# Mutating a nanobody against peptide deformylase

The target, peptide deformylase from a Chloroflexota bacterium: MTVHRIHPIDHPMLRRKASRIGRVTPDIRVFVEDMVETMVANHGVGLAAPQIGRPWRVIVLDADGESVAIINPEIVRQAGSVTAEEGCLSFPNWFGPVTRYQTVTVKGSNADGKEVRYRLRDLAARVVQHEIDHLDGIIFIDRLTDPSLLRFVDPRSPEAERLHVS

The starting nanobody: QVQLQESGGGLVQAGGSLRLSCAASGSISKIFLVGWYRQAPGKEREFVAAITNGGNTFYADSVKGRFTISRDNAKNTVYLQMNSLKPEDTAVYYCAVFDLKEPFSIYWGQGTQVTVSS

Predicted complex (target, then binder):
Amino acid sequence: MTVHRIHPIDHPMLRRKASRIGRVTPDIRVFVEDMVETMVANHGVGLAAPQIGRPWRVIVLDADGESVAIINPEIVRQAGSVTAEEGCLSFPNWFGPVTRYQTVTVKGSNADGKEVRYRLRDLAARVVQHEIDHLDGIIFIDRLTDPSLLRFVDPRSPEAERLHVS
Amino acid sequence: QVQLQESGGGLVQAGGSLRLSCAASGSISKIFLVGWYRQAPGKEREFVAAITNGGNTFYADSVKGRFTISRDNAKNTVYLQMNSLKPEDTAVYYCAVFDLKEPFSIYWGQGTQVTVSS
């Protein structure tokens, strides 16, 4: 298991459309473990494979201290609308408001190759939409409601402890 | 294409001052911010200060009260006034322009060396 360097937000990999995974091989399982370890080591609530150098449709997210991996994730249902601050592990300490669906249903495969379907709300719904965007070459800055509201939050400040970074 | 030229670096004694300049040329949208980052040997590049097109400023806690970022719109130039310099401020200082209009783009300068001797 390895913690990988996270690519900066302007890395060309983050602007590419990621490729689907055909079969979940042992190499993919190891990579999913590395993604989880990298996310946790960086105190993130989500991570997409392109952020650590693989153009694959794989995401991980933190669900209340439990790590969830979704391979070939697709949103198949969405409802509601919530605007909240987003940040990205590839663009540390910068935050801005993004509007997302409040509820989504996402399907895909888990690290064992089994089909999964999750109905996600609020933070988890926001995170999965953020990570799926990375798979399509979209970053949260592209979706800011008002780019002039992008702001820096010092990581040592009390506010930083209350913000979630995908 | 935007080109950035930093200047004003050099050698200074602890407690001294320097003013860095970042002059921008080329086309940039009206929705942007300018940041200063620095990289000391053996360390990762870290944020120092930024100013938005609207004039809002941001500072790393390590430089608050000592550094001031400002902008001269007529010269298309951003300044970083660095006062009360410490040896730990020694680094290569990079200017960055974040063009926030789609597509989002980051333009980096080539850097200017700041060395603070005790």

The target site consists largely of loops, with aromatic residues (F91, W94, F152), aliphatic ones (I9, I139, L150) and charged ones (D10, D154, R156). Target helices contribute R15, I141, D142, P147 and S148.

Numbering is sequential along each chain, and all mutations are in the nanobody. Each mutant is built on and compared with the baseline, the best design so far. Every structure, and every gain, loss or lack of change, is computed rather than measured.

## 1. L100N/I106K

In CDR3, L100 rests against target P147 and L150, and I106 against target D10. What happens when both become polar?

Prediction: The pair is strongly disfavored by the calculation. No reliable binding pose emerges. Lost nonpolar contact may be responsible, but neither mutation can be singled out.

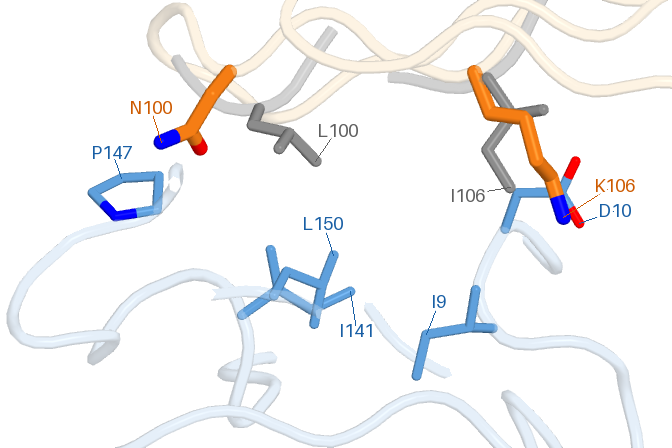
L100N/I106K overlaid on the baseline pose, with old side chains gray, new ones orange, and target residues including D10, P147 and L150 blue. Only one of the repeated predictions is pictured each time, with dashes for its possible hydrogen bonds; a bond that most other predictions lack is treated as absent in the text.

## 2. L100K

How does lysine fare in place of the leucine that touches target P147 and L150?

Prediction: It is predicted to be highly deleterious. K100 contacts target P147 and hydrogen-bonds to the target I141 backbone. Binder F32 takes over target L150, while binder F98 loses target W94. In this setting, the new bond may not repay the disturbed packing.

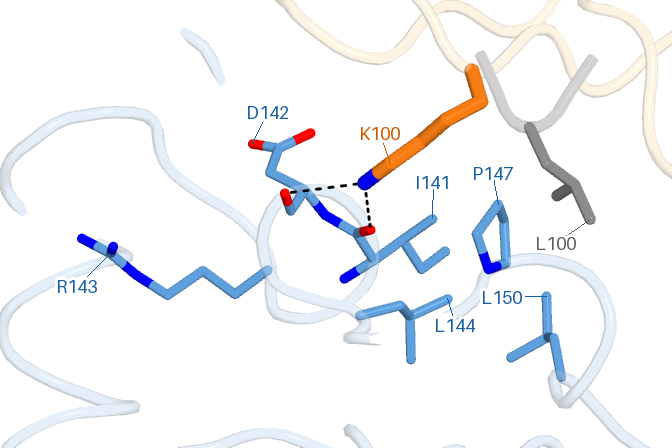
L100K with target I141, P147 and L150.

## 3. L100T

What does small, uncharged threonine do beside the same target P147 and L150?

Prediction: The calculation strongly disfavors it and cannot place the nanobody reliably. This baseline appears to depend on leucine's nonpolar bulk.

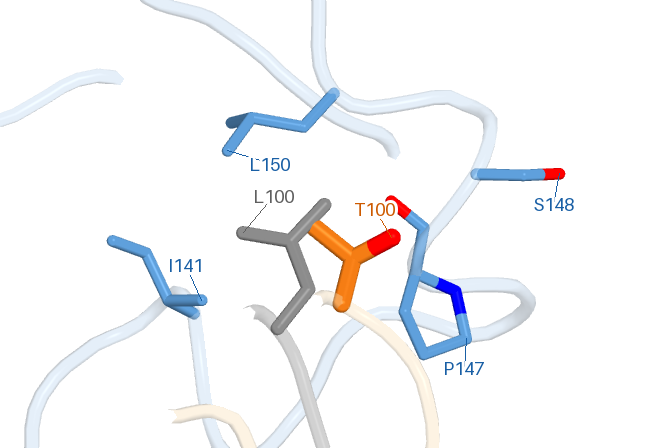
L100T near target P147, S148 and L150.

## 4. F58M/I106N

F58 in CDR2 lies against target R151 and F152, while I106 meets target D10. What follows from a flexible methionine and a polar asparagine?

Prediction: A large deleterious effect is predicted, with no dependable pose. Removing the ring may weaken packing, though its effect cannot be separated from that of I106N.

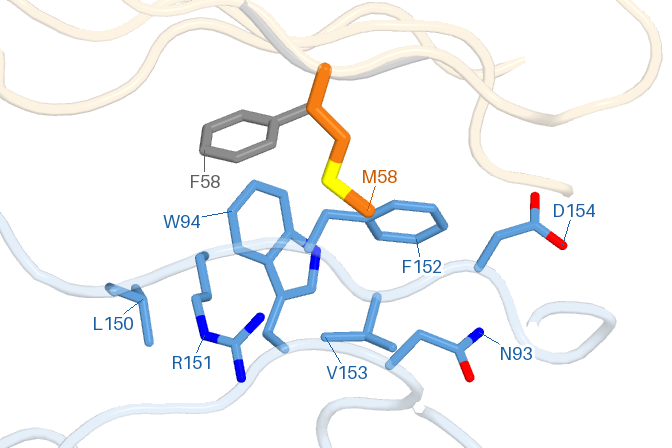
F58M overlaid on the baseline pose, near target W94, R151 and F152.

## 5. F58P

What if proline alone replaces the ring touching target R151 and F152?

Prediction: This mutant is disfavored. P58 retains only target F152, and binder F47 loses target W94. Binder D61 shifts from target D154 to a salt bridge with target R156, and binder K64 pairs with target D154. These bridges apparently fail to offset the lost packing.

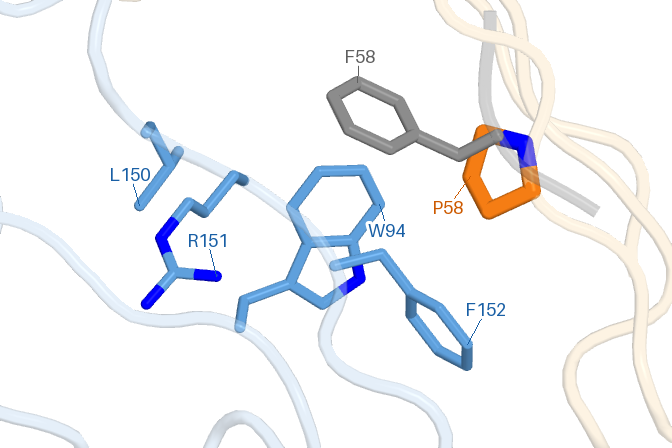
F58P beside target W94, R151 and F152.

## 6. F104W

F104 in CDR3 sits among target I9, F91, I139 and I141. How does this hydrophobic patch take a larger ring?

Prediction: Tryptophan is heavily disfavored. It keeps the isoleucine contacts but loses target F91. Binder F32 gains target P147 and L150, while binder F98 leaves target W94 and binder L100 leaves target L150. The added bulk may displace CDR3.

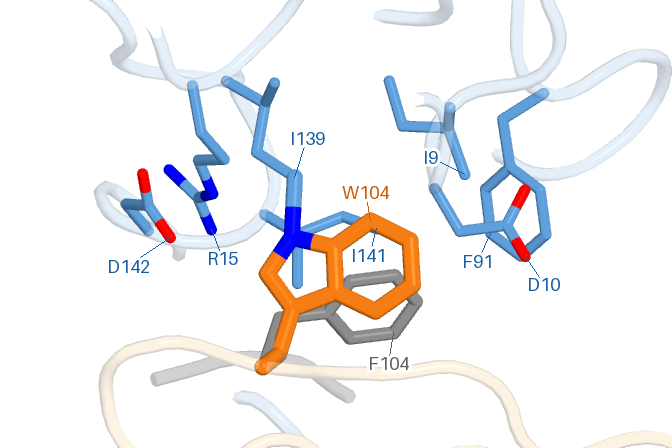
F104W among target I9, F91, I139 and I141.

## 7. F98D/L100M/I106T

In CDR3, F98 touches target F91 and W94, L100 target P147 and L150, and I106 target D10. What comes of changing all three?

Prediction: The combination is predicted to be severely deleterious, and the model finds no convincing complex. Placing a charge against two aromatic rings is a plausible cause, but F98D is not tested alone.

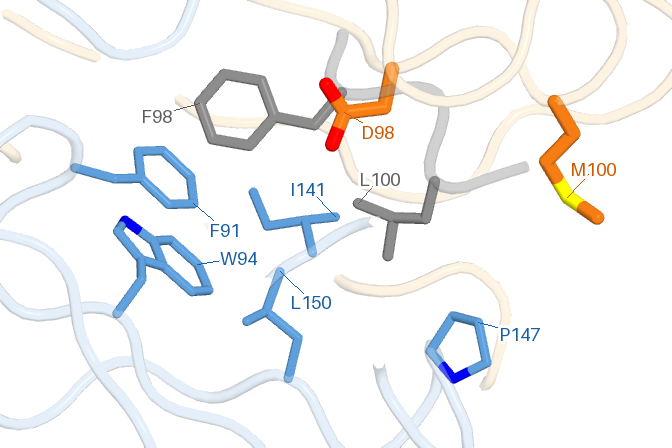
F98D/L100M overlaid on the baseline pose, with target F91, W94, P147 and L150.

## 8. V34M/T52N/G54N

V34 in CDR1, and T52 and G54 in CDR2, make no consistent target contact. Does replacing them matter?

Prediction: The mutant is favored and becomes the baseline. M34 still makes no steady contact, both asparagines graze target S148, and binder F58 gains target W94. CDR2 may sit better, although no single mutation can take the credit.

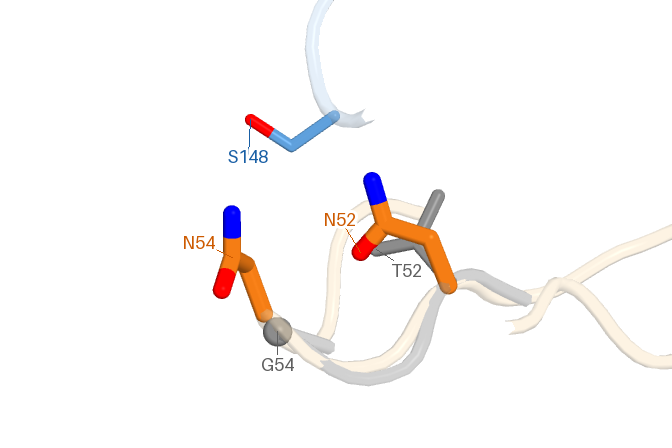
T52N/G54N beside target S148.

## 9. F58S/F104L

F58 now contacts target W94, R151 and F152, and F104 contacts target I139 and I141. How do serine and leucine compare?

Prediction: Together they are strongly disfavored, leaving the pose uncertain. Removing rings from two separate patches probably sacrifices too much packing.

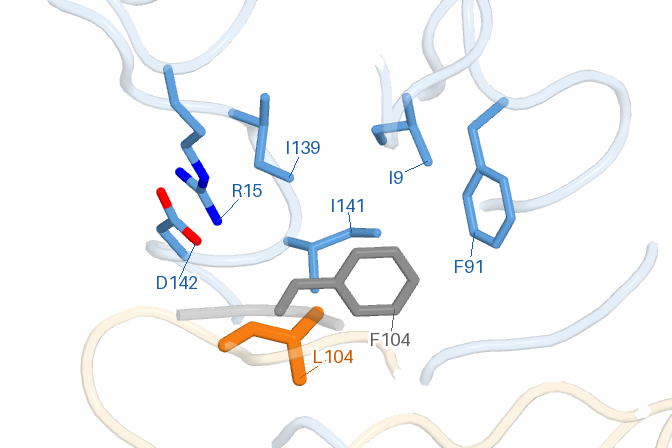
F104L among target F91, I139 and I141.

## 10. N54Y/F104I

N54 brushes target S148, while F104 rests on target I139 and I141. What if the first gains a ring and the second becomes aliphatic?

Prediction: The effect is predicted to be highly deleterious. No trustworthy pose is found. A preference for phenylalanine's shape at 104 would fit, though N54Y may contribute.

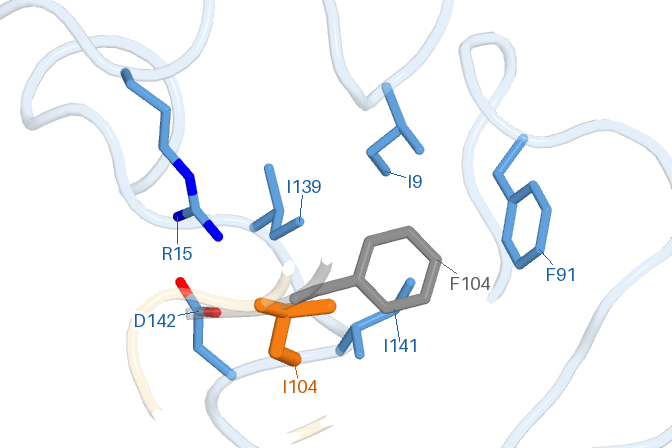
F104I with target I9, F91, I139 and I141.

## 11. P103K

P103 in CDR3 only skims target R15. What does a positive side chain do here?

Prediction: It is predicted to be about neutral and is not carried forward. K103 lies against target R15, where added contact may balance charge repulsion. Binder F32 also gains target P147, and binder D61 forms a salt bridge with target R156.

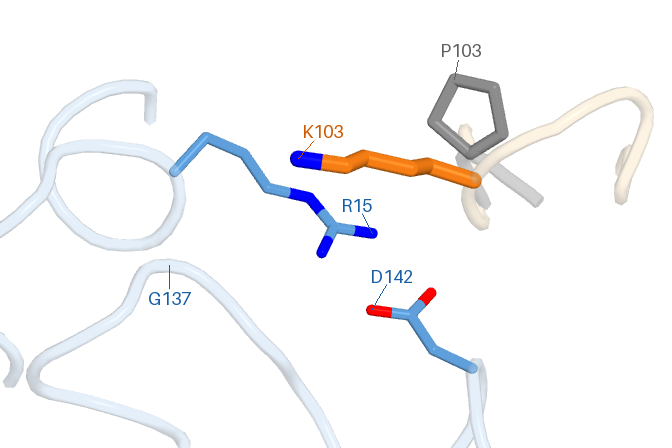
P103K near target R15 and D142.

## 12. L100K

L100 still touches target P147 and L150. How does lysine fare on the baseline carrying V34M/T52N/G54N?

Prediction: This time the calculation favors it, and it joins the baseline. K100 only grazes target P147. Binder F32 gains target I141 and P147, binder P103 settles against target R15, and binder D61 loses its hydrogen bond and packing with target D154. The earlier mutations may allow a different seating, in which F32 assumes leucine's role.

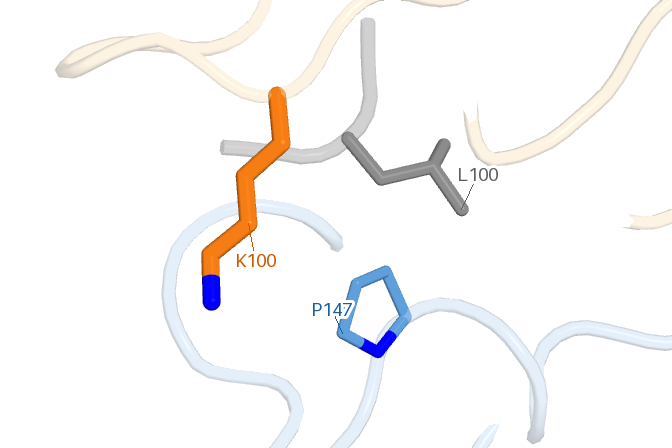
L100K beside target P147, with the earlier nanobody overlaid on the new pose.

## 13. N53Y/I106L

N53 in CDR2 lightly touches target S148, and I106 contacts target D10. What is the effect of tyrosine and leucine there?

Prediction: The pair is disfavored. Y53 finds no steady contact, while L106 keeps target D10. Target I141 passes from binder F32 to F98, and binder F104 loses target I139, suggesting a poorer fit on the hydrophobic patch.

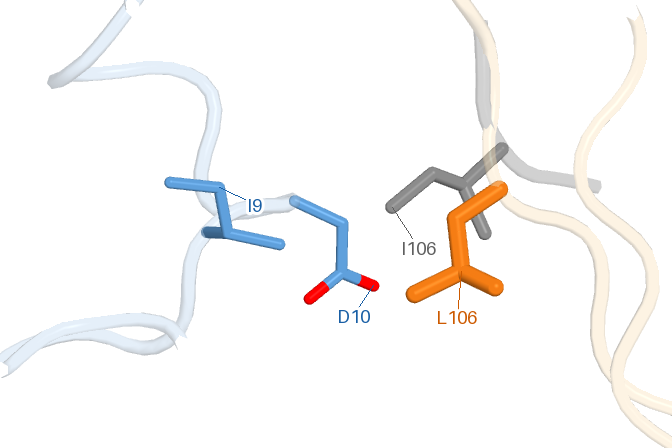
I106L next to target I9 and D10.

## 14. F32I

F32 in CDR1 leans on target I141 and P147. What happens with a smaller hydrophobic residue?

Prediction: Isoleucine is predicted to be deleterious. It reaches only target P147, and binder F104 loses its backbone hydrogen bond to target R15 and its packing with target D142. Binder D61 and F98 regain target D154 and W94, respectively, but the ring's reach seems to matter more.

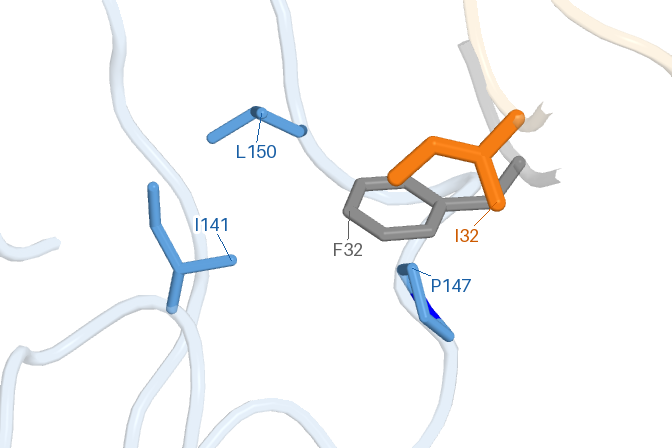
F32I with target I141, P147 and L150.

## 15. N52P

In this baseline, N52 hydrogen-bonds to the backbone of target S148. What does proline change?

Prediction: The calculation strongly disfavors it. P52 touches target S148 but cannot donate a hydrogen bond, and binder N54 switches its own bond to that serine's backbone. The missing bond, or a constrained CDR2, probably explains the cost.

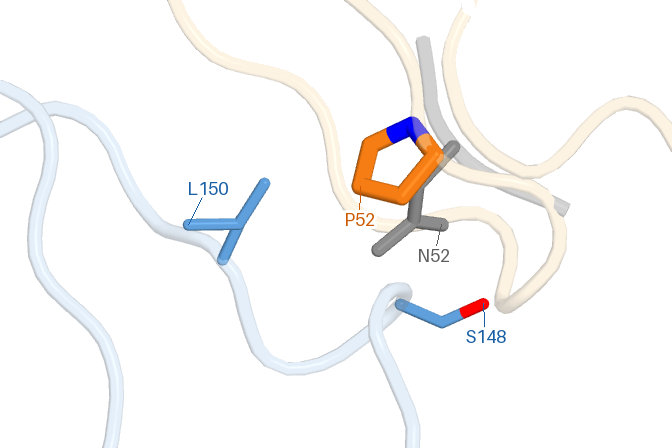
N52P near target S148 and L150.

## 16. P103K/S105R

P103 now rests on target R15, while S105, also in CDR3, has no steady target contact. How do two added positive charges fare?

Prediction: They are predicted to be beneficial, making this the new baseline. K103 contacts target R15, despite their like charges, and acidic target D142. R105 has no steady partner. Binder F32 trades target I141 for L150, binder F98 gains target W94 as binder A50 loses it, and binder K64 forms a salt bridge with target D154. The gain may reflect this wider adjustment. P103K was neutral on a different baseline, so neither mutation is isolated.

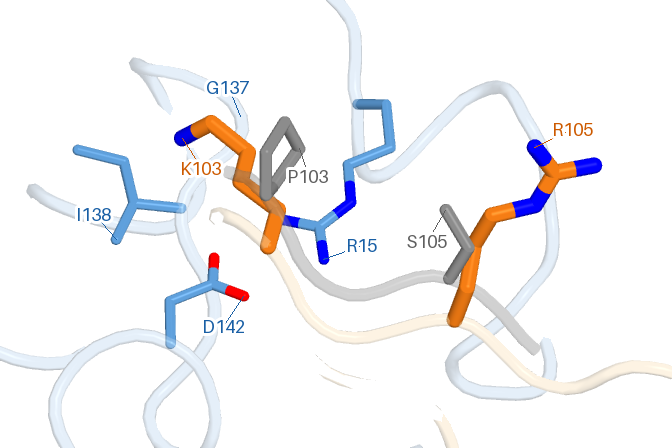
P103K/S105R with target R15, I138 and D142.

## 17. F32V/N54H/K103H

F32 touches target P147 and L150, N54 hydrogen-bonds to target S148, and K103 meets target R15 and D142. What results from valine and two histidines?

Prediction: This mutant is strongly disfavored. H54 preserves the hydrogen bond, but V32 keeps only target P147, and H103 hardly reaches its neighbors. Binder K64 loses its salt bridge, and binder K100 loses a bond to the target D142 backbone. These losses plausibly outweigh the packing gained elsewhere.

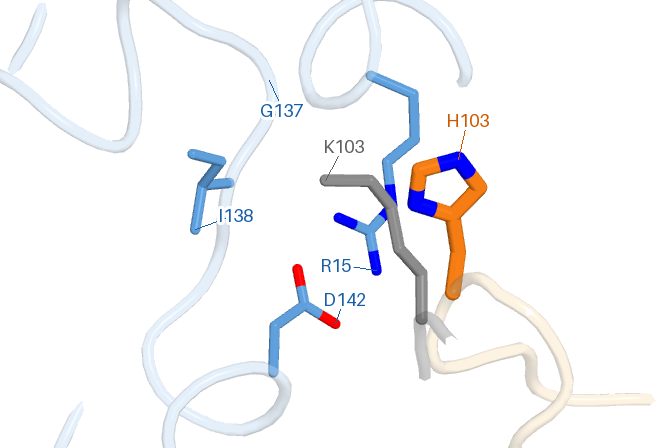
K103H beside target R15 and D142.

## The final design

Mutant 16 is the best overall: QVQLQESGGGLVQAGGSLRLSCAASGSISKIFLMGWYRQAPGKEREFVAAINNNGNTFYADSVKGRFTISRDNAKNTVYLQMNSLKPEDTAVYYCAVFDKKEKFRIYWGQGTQVTVSS

It carries V34M/T52N/G54N/L100K/P103K/S105R, is strongly favored over the start, and has a confidently predicted interface.

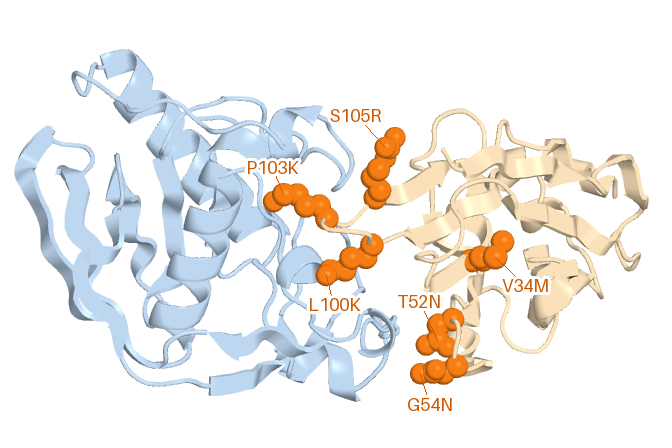
The final complex, with the target pale blue, the nanobody pale orange, and side chains that differ from the start as orange spheres.

## What this target wants from a binder

The predictions favor an aromatic core. Binder F104 covers target F91, I139 and I141, while binder F47, F58 and F98 surround target W94, to which binder Y37 hydrogen-bonds. Binder F32 covers target P147 and L150. Single mutations support phenylalanine at 32, 58 and 104; the case for the other rings is less direct.

Around that core, the favored design is polar. Binder N52 and N54 hydrogen-bond to target S148, and binder K100 to the backbone of target D142 and L144. Binder K103 reaches target D142, and binder I106 stays against target D10. Framework E44, D61 and K64 form salt bridges with target R5, R156 and D154, respectively.

The calculations argue against shrinking the core rings, enlarging F104 to tryptophan, or placing proline at 52 or 58. Position 100 depends on context: leucine is favored in the starting design, and lysine once V34M/T52N/G54N is present.